Biochemist: How does a small protein grip an exposed strand where backbone hydrogen bonds, acidic side chains and greasy patches all need partners? Our target is an archaeal DUF211 domain-containing protein.

Target sequence: MAKGLIRIVLDILKPHEPTLPYFAKFLSEVNGVEGVNITLMEIDKETENIKVTMQGNDLNFEEISNAIEQYGGSIHSVDEVVAGKTMVEEVTTPQD

Starting minibinder: DNFRFMLLDGNLTILVYWDARDGKLIVNFRDADGNEVELARIEGVTQEELSAFLEMLASVESPEEALESIARFIEAVRRRLRRQ

Computed backbone of the complex, before any changes:
Amino acid sequence: MAKGLIRIVLDILKPHEPTLPYFAKFLSEVNGVEGVNITLMEIDKETENIKVTMQGNDLNFEEISNAIEQYGGSIHSVDEVVAGKTMVEEVTTPQD
Amino acid sequence: DNFRFMLLDGNLTILVYWDARDGKLIVNFRDADGNEVELARIEGVTQEELSAFLEMLASVESPEEALESIARFIEAVRRRLRRQ
Repeated sequence: MAKGLIRIVLDILKPHEPTLPYFAKFLSEVNGVEGVNITLMEIDKETENIKVTMQGNDLNFEEISNAIEQYGGSIHSVDEVVAGKTMVEEVTTPQD
Repeated sequence: DNFRFMLLDGNLTILVYWDARDGKLIVNFRDADGNEVELARIEGVTQEELSAFLEMLASVESPEEALESIARFIEAVRRRLRRQ
């Protein structure tokens, strides 16, 4: 089985509910997701803009986007998607 | 361009950026030294088209297949945009 998509970084606008810990937990339950990190970028009266980083194996973008929309979120941009089998996040490897 | 692609020694790394406001899609290739080369750039890509593109990327098994598939996707979007 190919590795497929292994990293997806999204810029999302969502309502204040659910809270970020709950939202991260919810996203972590999507098939293939092994880790979720959420960074609050901006917060307004009605909404918040967050950066969601998901890592895993054979990630399904449509499934992830559906999960986000279930809670009223919308994808403003896809900041990064990595396909294939890559070793590290860094572009340069000083130790090697 | 072909020479840069042939310098790959193993892992294929394709990086994708997309912005919902103008549908701008940028596809980069990252080589073993960590340098990024822009493979494609186009505006007006819908989220549905992006989803299909990412599904295609998930299934490619070689750099040659990836490059060919990216080119076909870009041409398909350009063809749609010309009809509009």

Structural biologist: Every structure and outcome here is computed, and none is measured. The binder's first strand pairs with the target's: its Ile14, Val16 and Trp18, then Ala20 in the following loop, make backbone hydrogen bonds with target Ala83, Val81, Val78 and His76, respectively. From the binder's first helix, Leu50, Ser51 and Leu54 cover target Phe61. Each trial mutates the parent, meaning the best binder so far.

Biochemist: What does L15K+S62T do?

Structural biologist: Predicted affinity is essentially unchanged, so the parent stays. On the binder's strand, Leu15 only grazes target Glu80, Val81 and Val82, whereas lysine rests against Glu80, without evident benefit. Binder loop position 62 makes no lasting contact either way.

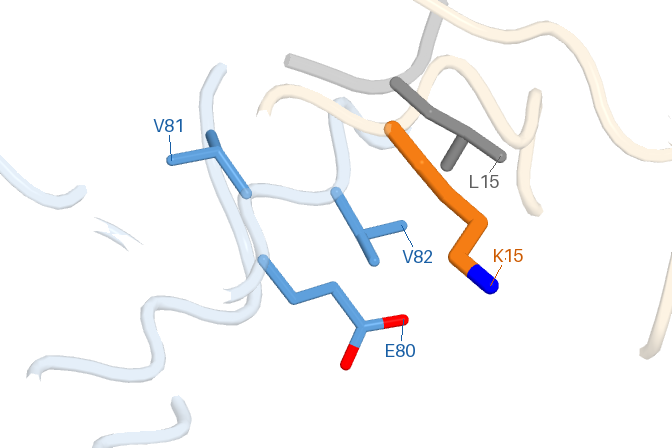
L15K beside target Glu80, Val81 and Val82, with the old side chain gray, the new one orange and target residues blue. These views use one predicted model apiece and draw its polar contacts as dashes; the discussion ignores those that don't recur across predictions.

Biochemist: And N11V+A58G?

Structural biologist: This pair is expected to enhance affinity and is carried forward. Binder loop residue 11 trades target Lys85 for Met87, a plausible nonpolar partner for valine. In the helix, glycine only brushes target Gly4 and Leu5, where alanine leaned on Leu5. Either mutation could be responsible.

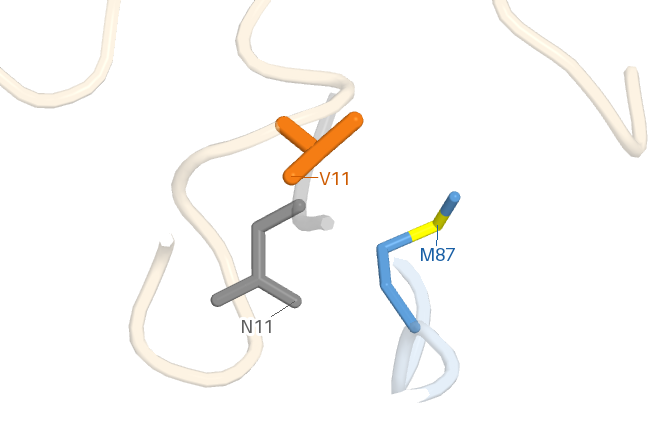
N11V near target Met87, with the old binder overlaid on the new pose.

Biochemist: What about L7A+E55A?

Structural biologist: It scores above the parent and replaces it. Neither binder position, 7 in a loop or 55 in the helix, touches the target steadily before or after. Binder Leu57 now meets target Ala83, so the benefit may be indirect.

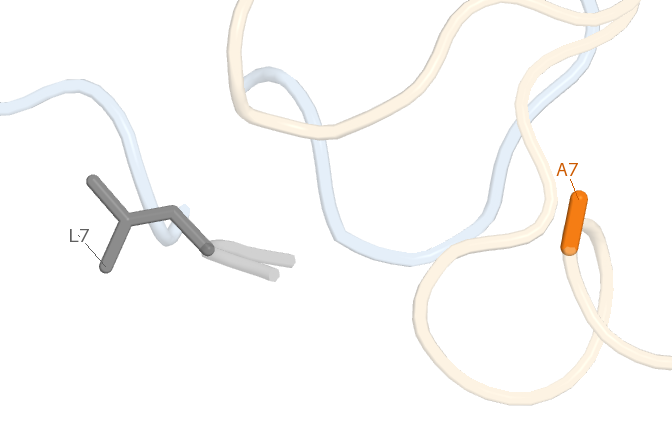
L7A, with the old binder overlaid on the new pose and no target residue close enough to draw.

Biochemist: How does M6I+S59E fare?

Structural biologist: Predicted affinity decreases. Binder loop residue 6 gains a glancing contact with target Glu89, helix residue 59 stays out of contact, and the pose shifts. These contacts offer no clear explanation.

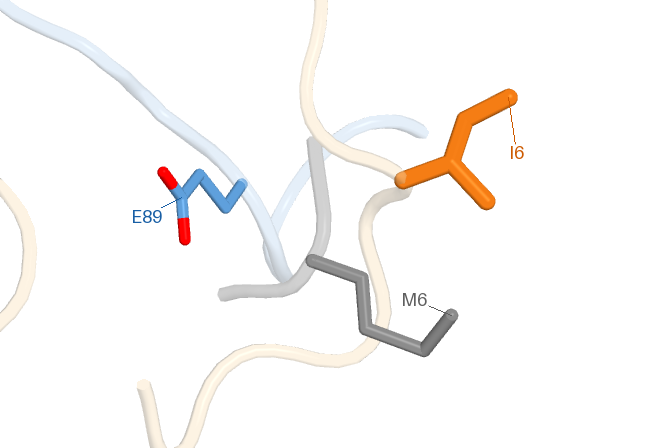
M6I near target Glu89, with the old binder overlaid on the new pose.

Biochemist: What happens with V11L+L15R+A20V+L54A?

Structural biologist: The predicted effect is strongly negative, and the binder cannot be placed reliably. In the parent, Val11 grazes target Thr86, Leu15 meets Glu80 and Val82, Ala20 sits against His76, and Leu54 covers Phe61 and Val81. Shrinking Leu54 might hollow out that nonpolar contact, but any of the mutations could contribute.

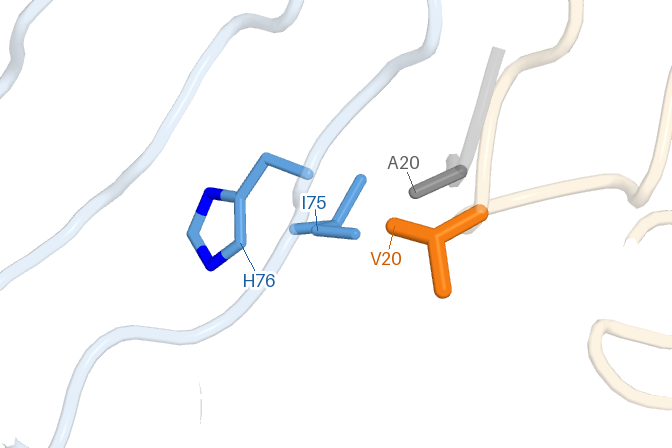
A20V beside target Ile75 and His76.

Biochemist: And Y17H+G58Q?

Structural biologist: It scores level with the parent and is not kept. Binder Tyr17 lies against target Asp79, while histidine instead hydrogen-bonds to the Val78 backbone. Binder Gln58 reaches target Leu5 and hydrogen-bonds with Asp58 and the Leu59 backbone. Perhaps these new bonds merely repay the cost of displacing water.

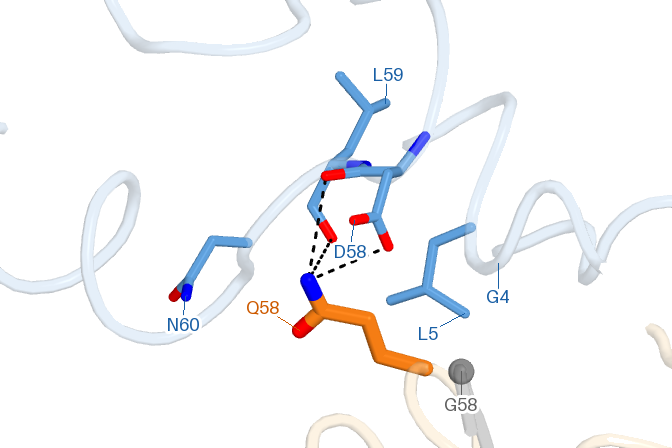
G58Q among target Gly4, Leu5, Asp58, Leu59 and Asn60.

Biochemist: What comes of W18Y+S51F?

Structural biologist: It is far inferior by the score, with no dependable bound arrangement. The parent's Trp18 rests on target Val78 and its Ser51 on Phe61. Tyrosine offers less nonpolar surface than tryptophan, and phenylalanine may crowd the helix contact, but their effects cannot be separated.

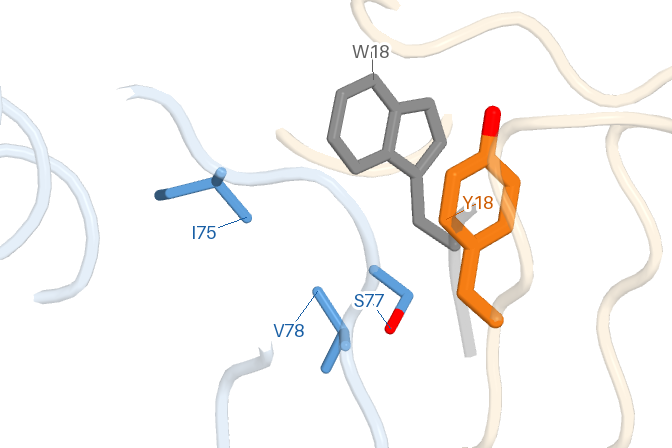
W18Y beside target Ile75, Ser77 and Val78.

Biochemist: How about S51D+L57Y+V60I+E61K?

Structural biologist: Predicted affinity decreases sharply, and the pose becomes uncertain. The parent's Ser51 and Leu57 contact target Phe61 and Ala83, while its loop residues 60 and 61 skim Lys85. A charge beside the aromatic ring, or extra bulk against Ala83, could be the trouble.

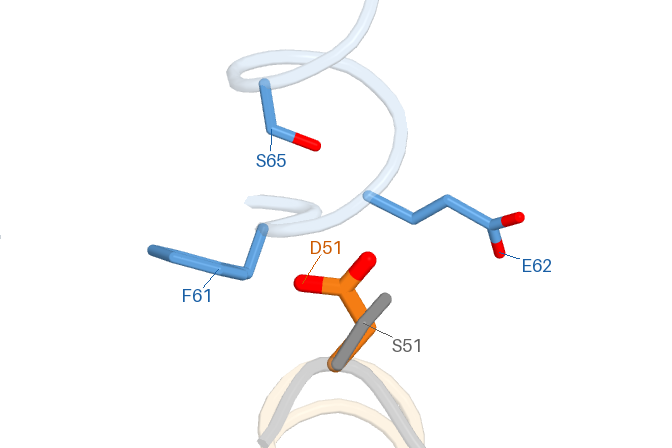
S51D near target Phe61, Glu62 and Ser65.

Biochemist: What does R4P+L15K+D22T+S62T give?

Structural biologist: Predicted affinity increases, making this the new parent. Where binder Leu15 lay against target Glu80 and Val82, lysine forms a salt bridge with Glu80. The pose shifts, with binder Pro4 newly grazing target Glu90 and binder Met6 settling on Met87. Binder loop positions 22 and 62 remain out of contact. The charge pairing plausibly helps, yet L15K+S62T was neutral earlier, so its value may depend on the surrounding mutations.

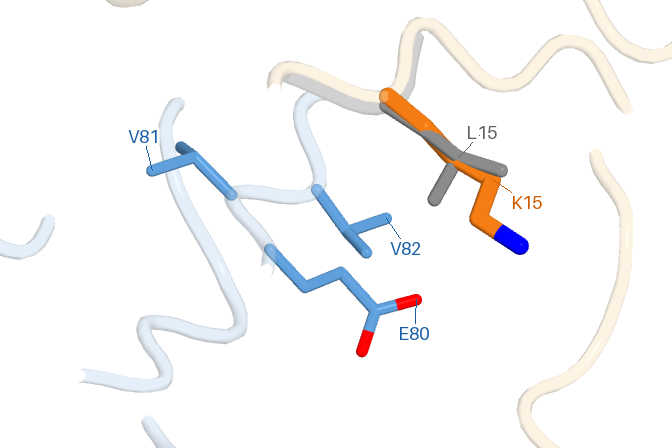
L15K beside target Glu80, Val81 and Val82.

Biochemist: And F3P+I26V?

Structural biologist: It scores far below the parent and yields no trustworthy pose. Neither Phe3, in a binder loop, nor Ile26, in its second strand, has a steady target contact to lose. The cause may lie in the binder's own fold.

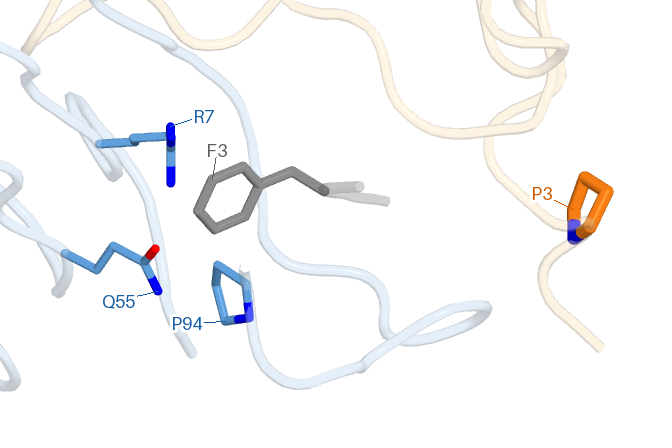
F3P overlaid on the earlier pose, near target Arg7, Gln55 and Pro94.

Biochemist: What about F3L+M6I+K15E+E61A?

Structural biologist: That set is expected to reduce affinity. Binder Glu15 puts a negative charge beside target Glu80, likely turning attraction into repulsion. However, the pose also shifts, binder residue 6 loses target Met87, and binder Gln47 loses its hydrogen bond to Ser65. Binder residue 3 stays clear, and its Ala61 just reaches target Met1.

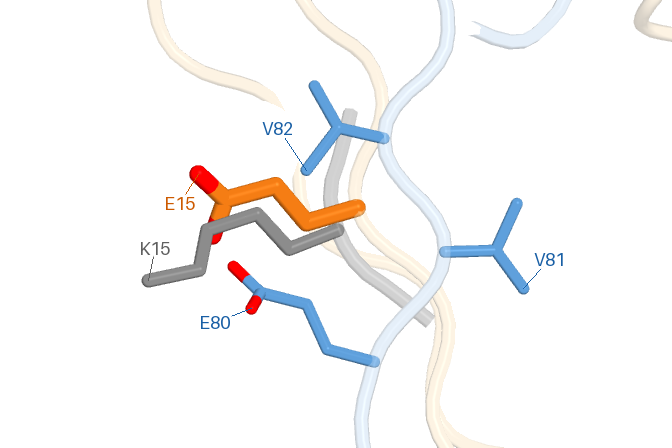
K15E beside target Glu80, Val81 and Val82.

Biochemist: How does L54K+G58Y turn out?

Structural biologist: The predicted effect is large and negative, leaving no credible pose. Lysine brings a charge where binder Leu54 covered target Phe61 and Val81, and tyrosine adds a ring where Gly58 skimmed Gly4 and Leu5. Charge burial and crowding are both plausible costs.

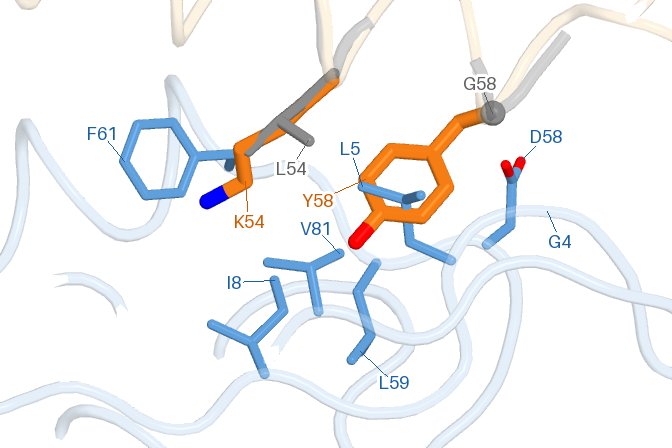
L54K+G58Y overlaid on the earlier pose, with target residues including Gly4, Leu5, Phe61 and Val81.

Biochemist: And F3Y+T13H+K15N+G58A?

Structural biologist: It is inferior by the score. Binder Asn15 only brushes target Glu80 and Val81, and the missing salt bridge is a reasonable suspect. Elsewhere in the binder, His13 keeps threonine's contact with target Val82, Ala58 regains Leu5, and residue 3 remains uninvolved.

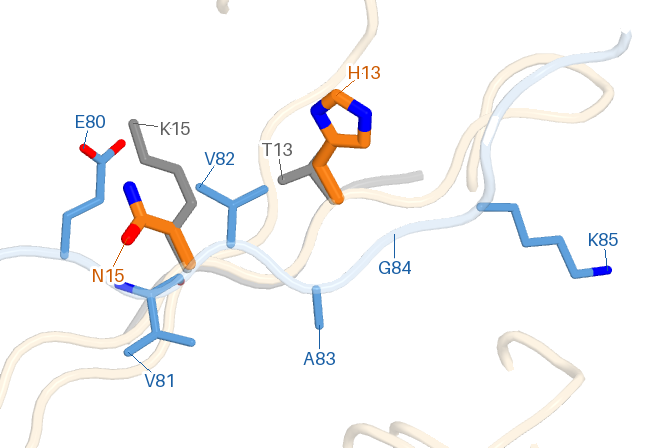
T13H+K15N along target Glu80 through Lys85.

Biochemist: What follows from M6I+Y17A?

Structural biologist: Predicted affinity decreases. The pose shifts, though binder residue 6 still meets target Met87. Binder Ala17 hardly reaches target Val78 and Asp79, suggesting that the tyrosine ring against Asp79 was useful, although M6I may share the blame.

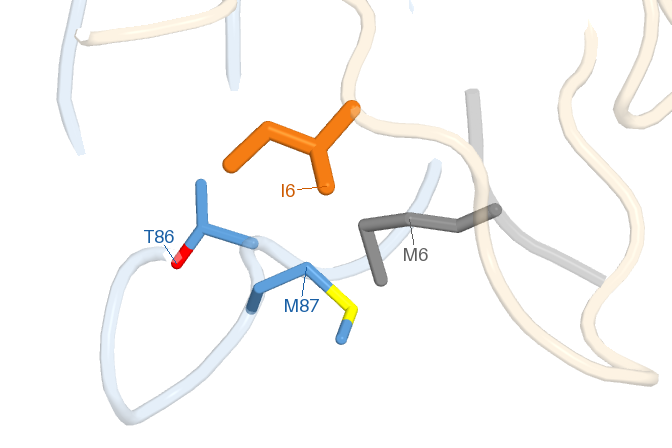
M6I near target Thr86 and Met87, with the old binder overlaid on the new pose.

Biochemist: What about V11L+K15Y+R21N+L54W?

Structural biologist: This is expected to reduce affinity greatly, and no reliable complex emerges. Tyrosine cannot replace binder Lys15's salt bridge, and tryptophan may be too big for Leu54's place on target Phe61 and Val81. The parent's Val11 and Arg21 have only faint contacts to lose, with target Met87 and His76.

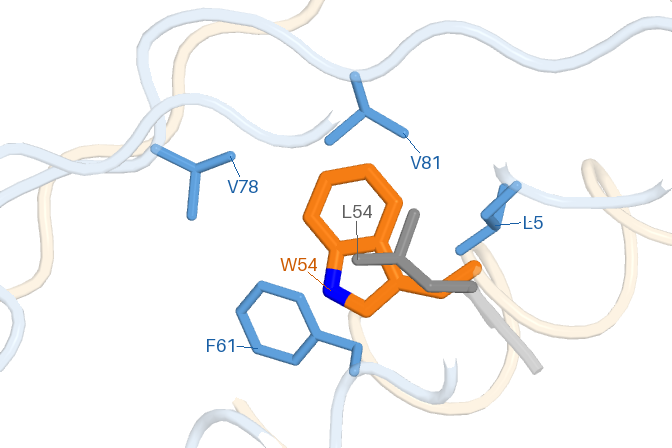
L54W among target Leu5, Phe61, Val78 and Val81.

Biochemist: And V16E+Y17Q+A20Q+R21K?

Structural biologist: It scores far below the parent. Binder residues 16 and 20 keep their backbone hydrogen bonds, and 20 and 21 stay by target His76. But binder Glu16 loses valine's packing against target Val81, and Gln17 scarcely reaches Asp79. The pose shifts, and the binder's Lys15 salt bridge and Met6 contact disappear. Backbone pairing alone seems insufficient.

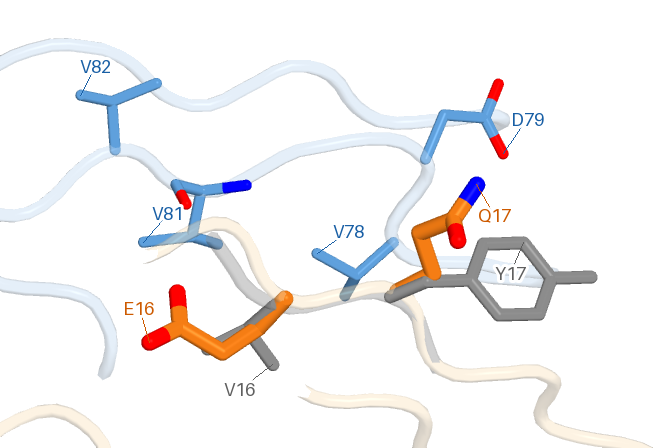
V16E+Y17Q beside target Val78, Asp79, Val81 and Val82.

Biochemist: How does F3E+G58V do?

Structural biologist: Predicted affinity decreases steeply. Binder Val58 presses on target Gly4 and Leu5, which glycine only skimmed, while the pose shifts and binder Met6 leaves target Met87. Branched valine may wedge the helix aside, though Glu3 could act indirectly despite making no steady contact, like the phenylalanine it replaces.

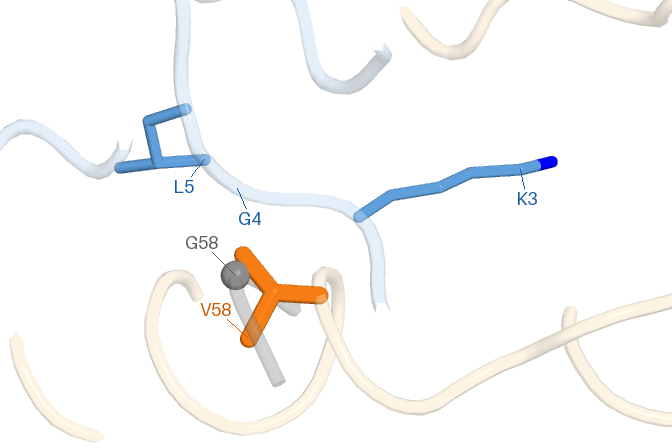
G58V beside target Lys3, Gly4 and Leu5.

Biochemist: And M6S+L54K?

Structural biologist: It is much inferior by the score, and its placement is unresolved. Both mutations replace nonpolar binder side chains, Met6 on target Met87 and Leu54 on Phe61 and Val81. Lysine again looks ill suited to that greasy patch, though it is never tested alone.

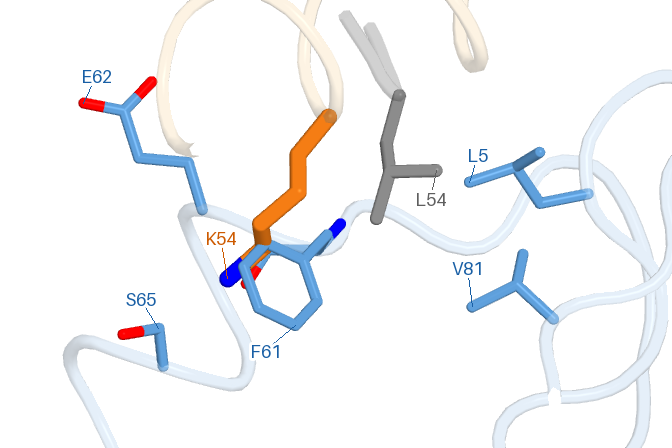
L54K overlaid on the earlier pose, near target Leu5, Phe61, Glu62, Ser65 and Val81.

Biochemist: Which design is best overall?

Structural biologist: The one carrying R4P+L7A+N11V+L15K+D22T+E55A+A58G+S62T. It scores far above the start, and its interface is predicted with confidence.

Its sequence: DNFPFMALDGVLTIKVYWDARTGKLIVNFRDADGNEVELARIEGVTQEELSAFLAMLGSVETPEEALESIARFIEAVRRRLRRQ

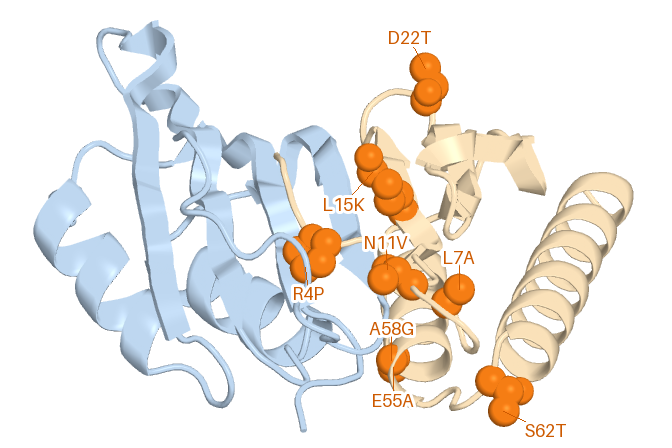
The whole final complex, with the target pale blue, the binder pale orange and side chains that differ from the start as orange spheres.

Biochemist: So what does this target want from a binder?

Structural biologist: The predictions favor backbone pairing through binder positions 14, 16, 18 and 20, supported by matching side chains: nonpolar Val16 and Trp18 against target Val81 and Val78, a ring at 17 near Asp79, and positive Lys15 beside Glu80. On the helix, they favor leucines at 50 and 54 and a small Ser51 over target Phe61, Leu57 on Ala83, and polar Gln47 hydrogen-bonding to Ser65 and Glu69. Binder Met6 and Thr13 add contacts with target Met87 and Val82. Glycine suits binder position 58, although glutamine appears tolerated.

Because the mutations come in groups, the cautions are inferences. In the binder, the predictions argue against negative charge at 15 or 16, bulk or charge at 51, valine or tyrosine at 58, and a smaller, larger or charged replacement for Leu54.